User: My target is the divalent-cation tolerance protein CutA. Where does my 91-residue minibinder sit on it?

Target: MSITVYTTAPDEKSAETLAKEIVVAKLGSCCNFWPVRTIYSWEGELRDDTEHIILIKTSKKKFDDLEKYIVKNHPYSMPAIVSFPWDDSHKPFKDWVNNND

Starting binder: GSSVTLNMPDGVSSANVKSKTKSADEIKAAVEEAQKEVAEYYDLHIVRVDEDEGSVRFVLTKTENATDENDIVTLTIGGVEQTAPAKKPRR

Predicted starting complex, target first:
């Protein structure tokens, strides 16, 4: 079963580094990343920061290992890590994502 | 210190190394040379060479030949030290 895993990074250098690590470790088949503005409340203050979204295309069986890797190696102490299962997908792309072992 | 130790019970680990005496390119070459000594059980992937910091970051993964006996590995890389990235709350 294919999933997309959402996580973030504080800047492009961190996003690029983490994305490369995930792909070379075969924890994900493909990563996309791009800058975003993020509004959130932290320690009682409204924050307005720039960070990057990272989308990781992978299989459900890899989620636990991917999560452990991100938690250990992420610059945030509490990184966002959220999975989204695929509903419908283009089959050759799904096969490619799931066969990257 | 000329040793970098990684604990990889999940089959993957990463390290950041820097040197007071070597450039990032020299560290990269030293890391690649050290990998040859352990290549039966581990693959090494350089993911960042930072000339401004004078640092190199790499990922180590287990090959098909590795077992649980290979969970801890020590790389001999002359003149480098392993660094830990600072953690910060999400902003």
């Amino acid at each position: 079963m294919s999933i997309t895993v959402y996580t973030t990074a504080p800047d492009e250098k961190s996003a690029e580094t983490l994305a490369k690590e995930i792909v070379v470790a075969k924890l994900g088949s493909c990563c996309n990343f791009w800058p975003v503005r993020t509004i959130y409340s932290w320690e009682g203050e409204l924050r307005d920061d720039t960070e990057h979204i990272i989308l990781i295309k992978t299989s459900k069986k890899k989620f636990d290992d991917l999560e452990k890797y991100i938690v250990k190696n992420h610059p945030y102490s509490m990184p966002a890590i959220v999975s989204f299962p695929w509903d419908d997908s283009h089959k050759p792309f799904k096969d490619w994502v799931n066969n990257n072992d | 210190g000329s040793s970098v130790t990684l604990n990889m019970p999940d089959g993957v680990s990463s390290a950041n190394v820097k040197s007071k005496t070597k450039s990032a390119d020299e560290i990269k070459a030293a890391v690649e040379e050290a990998q040859k000594e352990v290549a039966e059980y581990y693959d090494l992937h350089i993911v960042r060479v930072d000339e401004d910091e004078g640092s190199v970051r790499f990922v180590l993964t287990k090959t098909e030949n590795a077992t649980d006996e290979n969970d801890i590995v020590t790389l001999t890389i002359g003149g480098v030290e392993q660094t830990a990235p600072a953690k910060k709350p999400r902003r």

Reply: The binder's sheet lies against target helices bearing K13, E21, A25 and Y69, while its tail follows the target loop around H74 to S77. All structures and binding outcomes here are computed predictions, not measurements.

User: With that design as the incumbent, what do the binder edits V59→T and K87→R do?

Reply: V59, on strand 4, touches target E21 and V24; K87, in the tail, hydrogen-bonds to the target backbone at V71, K72 and H74. The mutant ranks far worse. It has no reliable pose, and neither edit can be singled out.

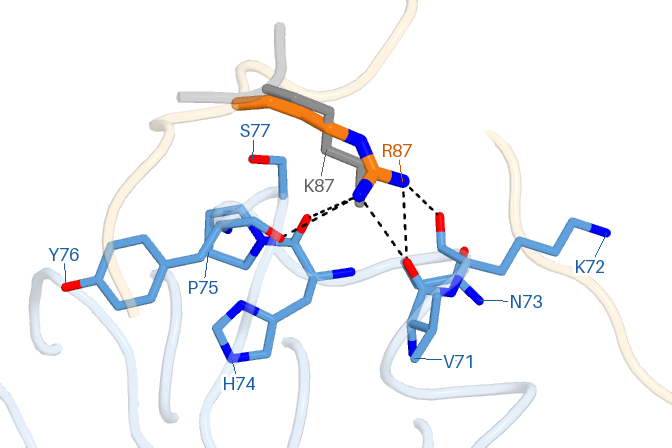
K87→R near target V71 to S77, with the old side chain gray, the new orange and the target blue. The close-ups each come from a single predicted structure, whose polar contacts are dashed; the discussion ignores those that don't recur across predictions.

User: What about Q35→K, V47→T and V59→T?

Reply: Helical Q35 has no stable contact, V47 on strand 3 meets target K20 and E21, and V59 meets E21 and V24. Predicted binding is reduced. T47 hydrogen-bonds to target E21, T59 keeps only V24, and binder S14 trades target N73 for E21, perhaps a poor exchange.

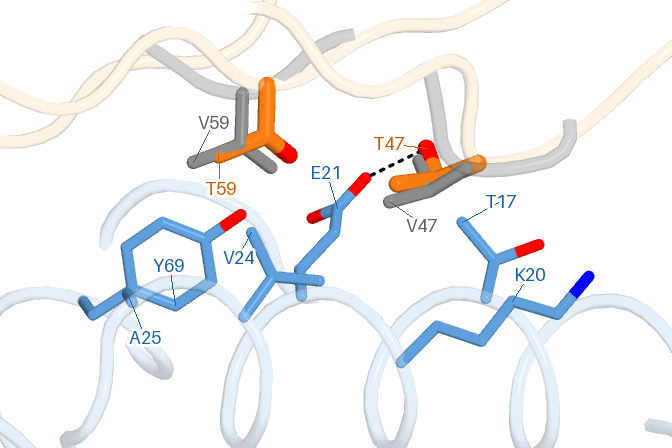
V47→T and V59→T beside target K20, E21 and V24.

User: And H45→A with R90→Y?

Reply: H45, on strand 3, rests on target V24; tail residue R90 grazes Y40, W42, Y76 and M78. This is a poorer predicted binder. A45 still reaches V24 and Y90 lies against target W42 and M78, so the contacts leave the decline unexplained.

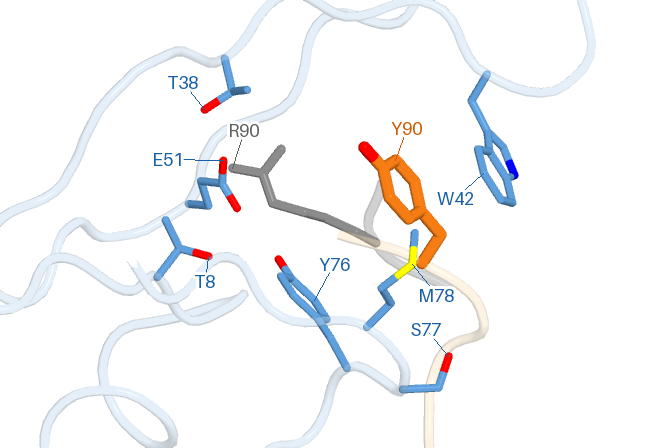
R90→Y near target W42 and M78.

User: T61→L and R90→K?

Reply: T61, on strand 4, touches target A25, and R90 is only loosely engaged. Predicted binding is essentially unchanged, so the incumbent stays. L61 keeps A25 and K90 remains loose, apparently similar enough, although binder S14 loses its bond to target Y69.

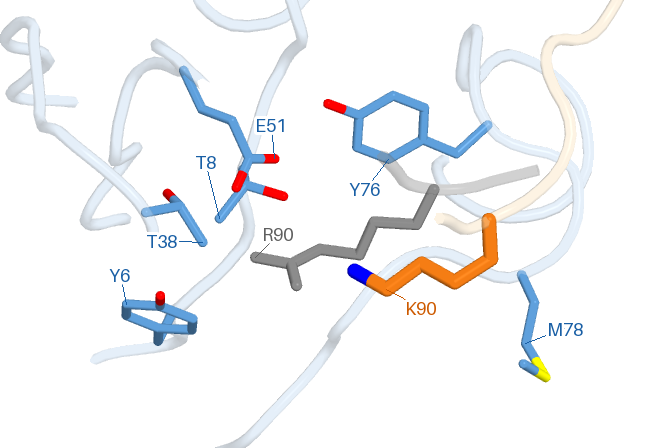
R90→K near target E51, Y76 and M78.

User: How about V59→I and K87→L?

Reply: V59 contacts target E21 and V24, while K87 bonds to the target backbone. The pair is predicted to be very harmful, leaving no dependable pose. Leucine's side chain cannot donate lysine's hydrogen bonds, which may contribute.

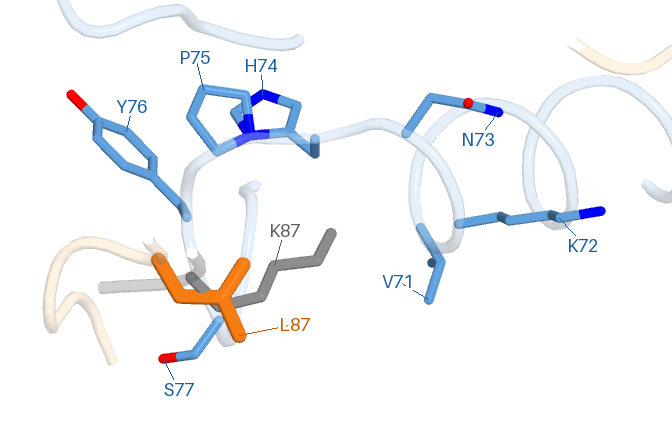
K87→L beside target V71, K72 and H74.

User: K87→E together with K88→R?

Reply: K87 holds that same backbone; K88 pairs its main chain with target P75 and S77 and touches Y76. This mutant ranks better and becomes the incumbent. E87 lets go, but R88 bonds to the target backbone at V71, H74 and Y76, seemingly taking over as anchor. Binder P89 and R90 now pair with the backbone of target S77 and M78, and binder R91 reaches W42.

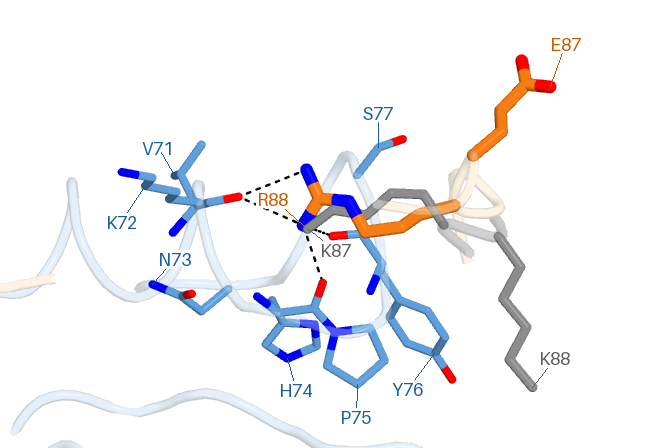
K87→E and K88→R along target V71 to S77.

User: What do R57→I and R88→P do?

Reply: R57, on strand 4, forms a salt bridge with target E21 and a hydrogen bond with N73; R88 grips the target loop. Predicted binding is greatly reduced. No trustworthy pose emerges, plausibly because neither replacement offers arginine's charge or donors.

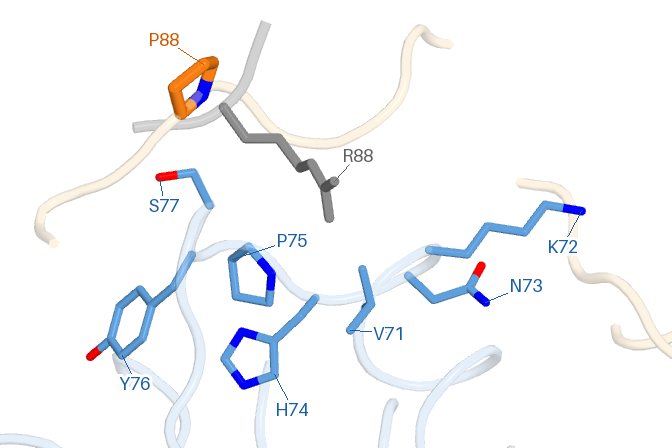
R88→P near target H74, P75 and Y76.

User: S13→D and R57→Y?

Reply: S13, on strand 2, brushes target K72, and R57 bridges to E21. The mutant ranks worse. D13 gains a salt bridge to K72, while Y57 touches target T17 and hydrogen-bonds to E21. The new charge pair may not repay the lost one.

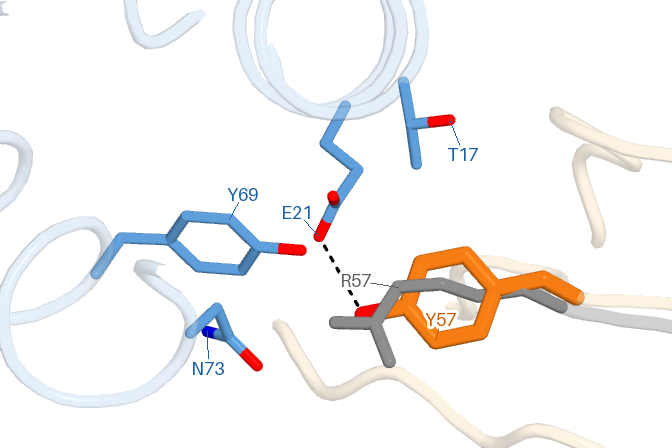
R57→Y among target T17, E21 and N73.

User: Q35→K, V59→T and N65→K?

Reply: Binder Q35 and loop residue N65 make no lasting contact; V59 lies against target E21 and V24. The result is a far poorer predicted binder. Its placement is uncertain, so contacts cannot say why.

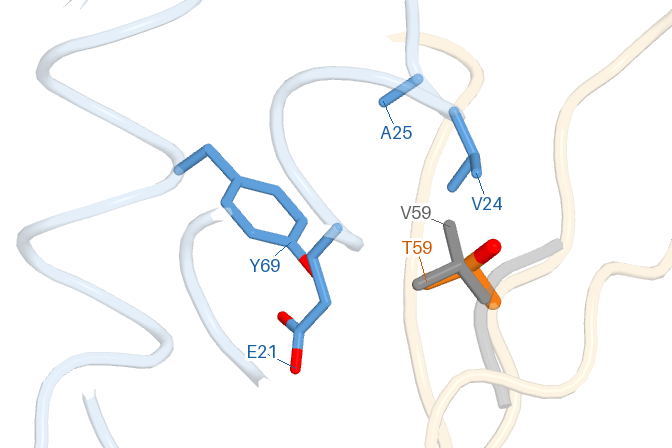
V59→T overlaid on the earlier design's pose, near target E21 and V24.

User: What about V47→I with P89→S?

Reply: V47 touches target K20 and E21, and P89 pairs with the backbone of S77. The edits are predicted to be harmless but are not kept. I47 adds target T17, and S89 retains the pairing, probably because it uses main-chain atoms. Binder R88 loses its bond to target Y76.

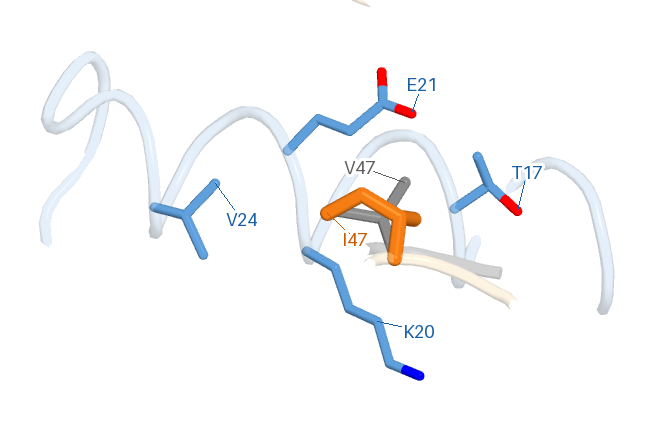
V47→I beside target T17, K20 and E21.

User: And V47→I with R88→S and R90→Y?

Reply: V47 meets target K20 and E21, R88 holds the loop, and R90 lies on W42 and M78. This ranks far worse, without a credible pose. Since I47 is tolerated in the previous mutant, suspicion falls on the tail, where serine lacks arginine's reach.

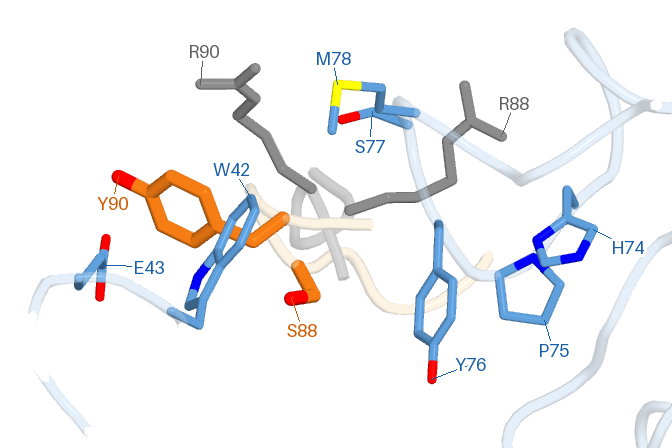
R88→S and R90→Y overlaid on the earlier design's pose, near target W42, Y76 and M78.

User: V47→T, R48→M and T61→V?

Reply: V47 touches target K20 and E21, its neighbour R48 hydrogen-bonds to T17, and T61 meets A25. Predicted binding is improved, and all three edits carry forward. T47 hydrogen-bonds to E21, M48 rests on target K13, and V61 keeps A25, though binder V59 loses V24. Removing a positive charge near K13 may help, but no edit is isolated.

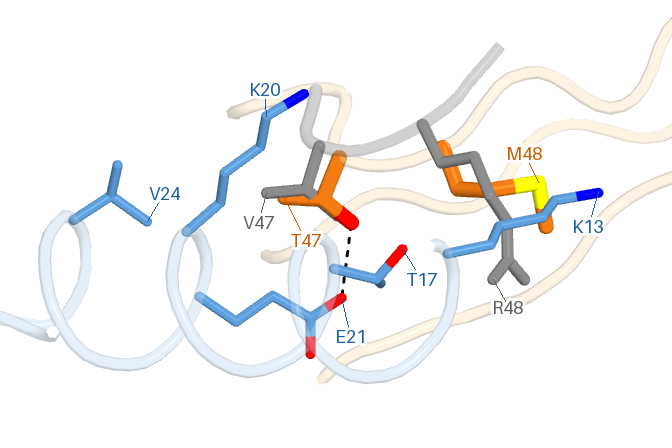
V47→T and R48→M near target K13, T17 and E21.

User: How do D10→E, P89→M and R91→V fare?

Reply: Loop residue D10 sits near the like-charged target D65, and P89 pairs with S77. R91 lies on target Y40 and W42 and forms a salt bridge with E51. Together the edits are predicted to be very harmful. E10 skims target K68, M89 trades S77 for W42, and V91 keeps the aromatics but cedes E51 to binder R90. That rearrangement, plus a lost bridge from binder D50 to target K13, may be responsible.

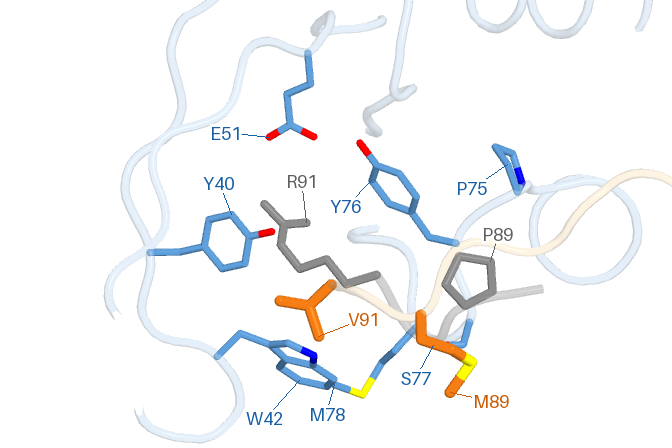
P89→M and R91→V near target Y40, W42 and S77.

User: P89→Q and R91→Y?

Reply: P89 pairs with target S77; R91 engages Y40, W42 and E51. Predicted binding is sharply reduced. Q89 hydrogen-bonds to S77 and Y91 covers the aromatics, but the E51 bridge disappears, as do binder R88's bonds to target V71 and H74. Packing apparently cannot replace them.

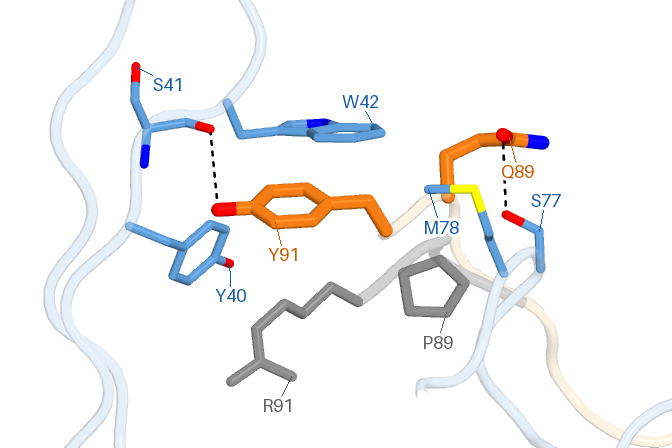
P89→Q and R91→Y near target Y40, W42 and S77, with the old binder overlaid on the new pose.

User: V12→F, S13→P and R91→Q?

Reply: V12, on strand 2, contacts target A25 and Y69, S13 grazes K72, and R91 spans Y40, W42 and E51. The mutant is a much poorer predicted binder. F12 adds target L27, P13 has no stable contact, and Q91 keeps only W42. Binder R88 again loses its V71 and H74 bonds. A loosened tail or proline in a strand could explain it.

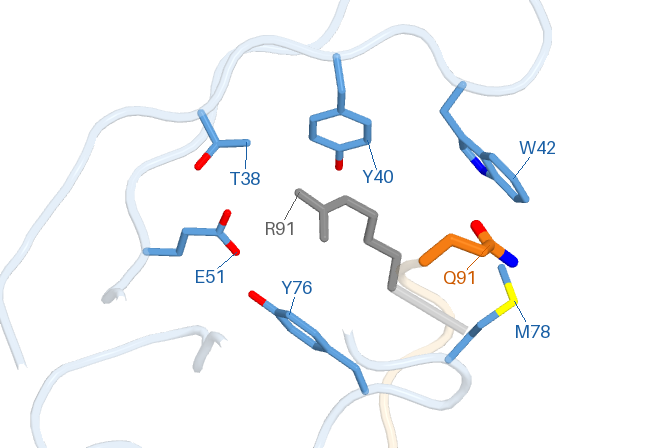
R91→Q beside target Y40, W42 and E51.

User: S14→T and R91→H?

Reply: S14, on strand 2, hydrogen-bonds to target N73, while R91 holds the aromatics and E51. This pair ranks far worse and cannot be placed reliably. Histidine, shorter and mostly neutral, probably substitutes poorly, though T14 may contribute.

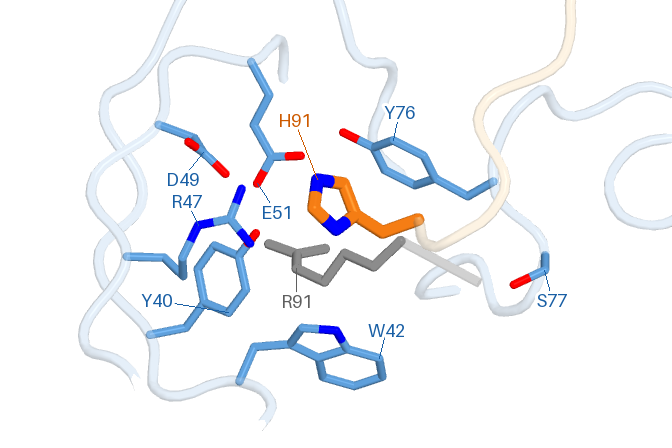
R91→H near target Y40, W42 and E51.

User: S55→T and V59→T?

Reply: Both sit on strand 4, where S55 has no persistent contact and V59 touches target E21. This is a better predicted binder and becomes the incumbent. T55 still lacks a stable contact, while T59 hydrogen-bonds to E21. Binder M48 gains target T17, and binder S14 switches from N73 to Y69. The E21 bond may help, but V59→T also appears in poorer mutants, so context or T55 could matter.

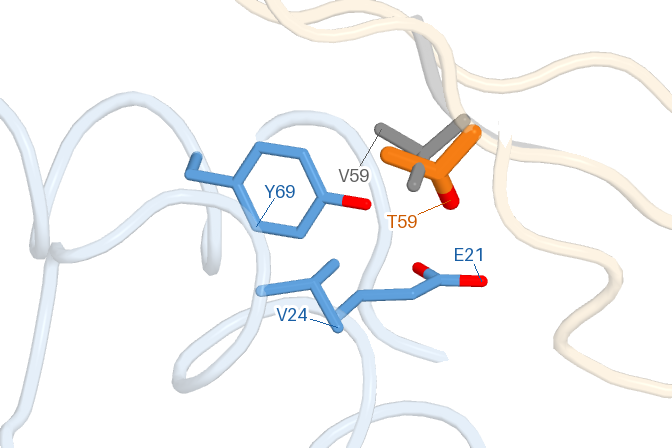
V59→T beside target E21, V24 and Y69.

User: Which design is best overall, and what does CutA want?

Reply: The incumbent ranks far better than the start and carries V47→T, R48→M, S55→T, V59→T, T61→V, K87→E and K88→R.

Its sequence: GSSVTLNMPDGVSSANVKSKTKSADEIKAAVEEAQKEVAEYYDLHITMVDEDEGTVRFTLVKTENATDENDIVTLTIGGVEQTAPAERPRR

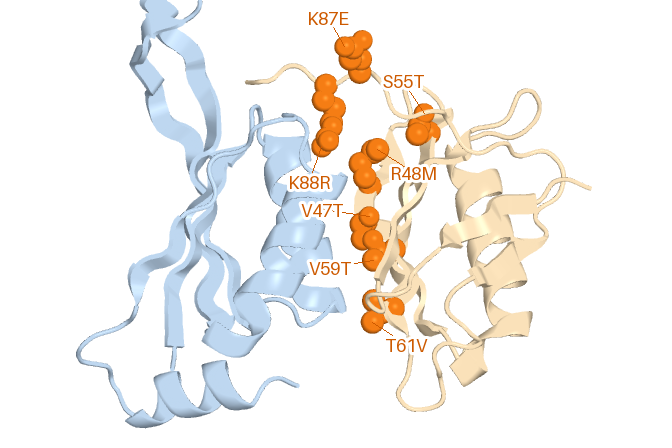
The final complex, with the target pale blue, the binder pale orange and changed side chains as orange spheres.

The edits come in groups, so individual preferences are inferences. On the binder's sheet, the predictions favor polar partners for target E21: positively charged R57, with hydroxyls at 47 and 59 in this setting. Around them, small hydrophobic V12 and V61 cover target A25, while nonpolar M48 and acidic D50 meet target K13.

In the binder's tail, they favor arginine at 88 to bond to the target loop's backbone, main-chain pairing from 89 and 90 to target S77 and M78, and arginine at 91 for target Y40, W42 and E51. They disfavor replacing binder R57, R88 or R91, even with side chains that pack well, and removing K87 without another donor to hold the target backbone.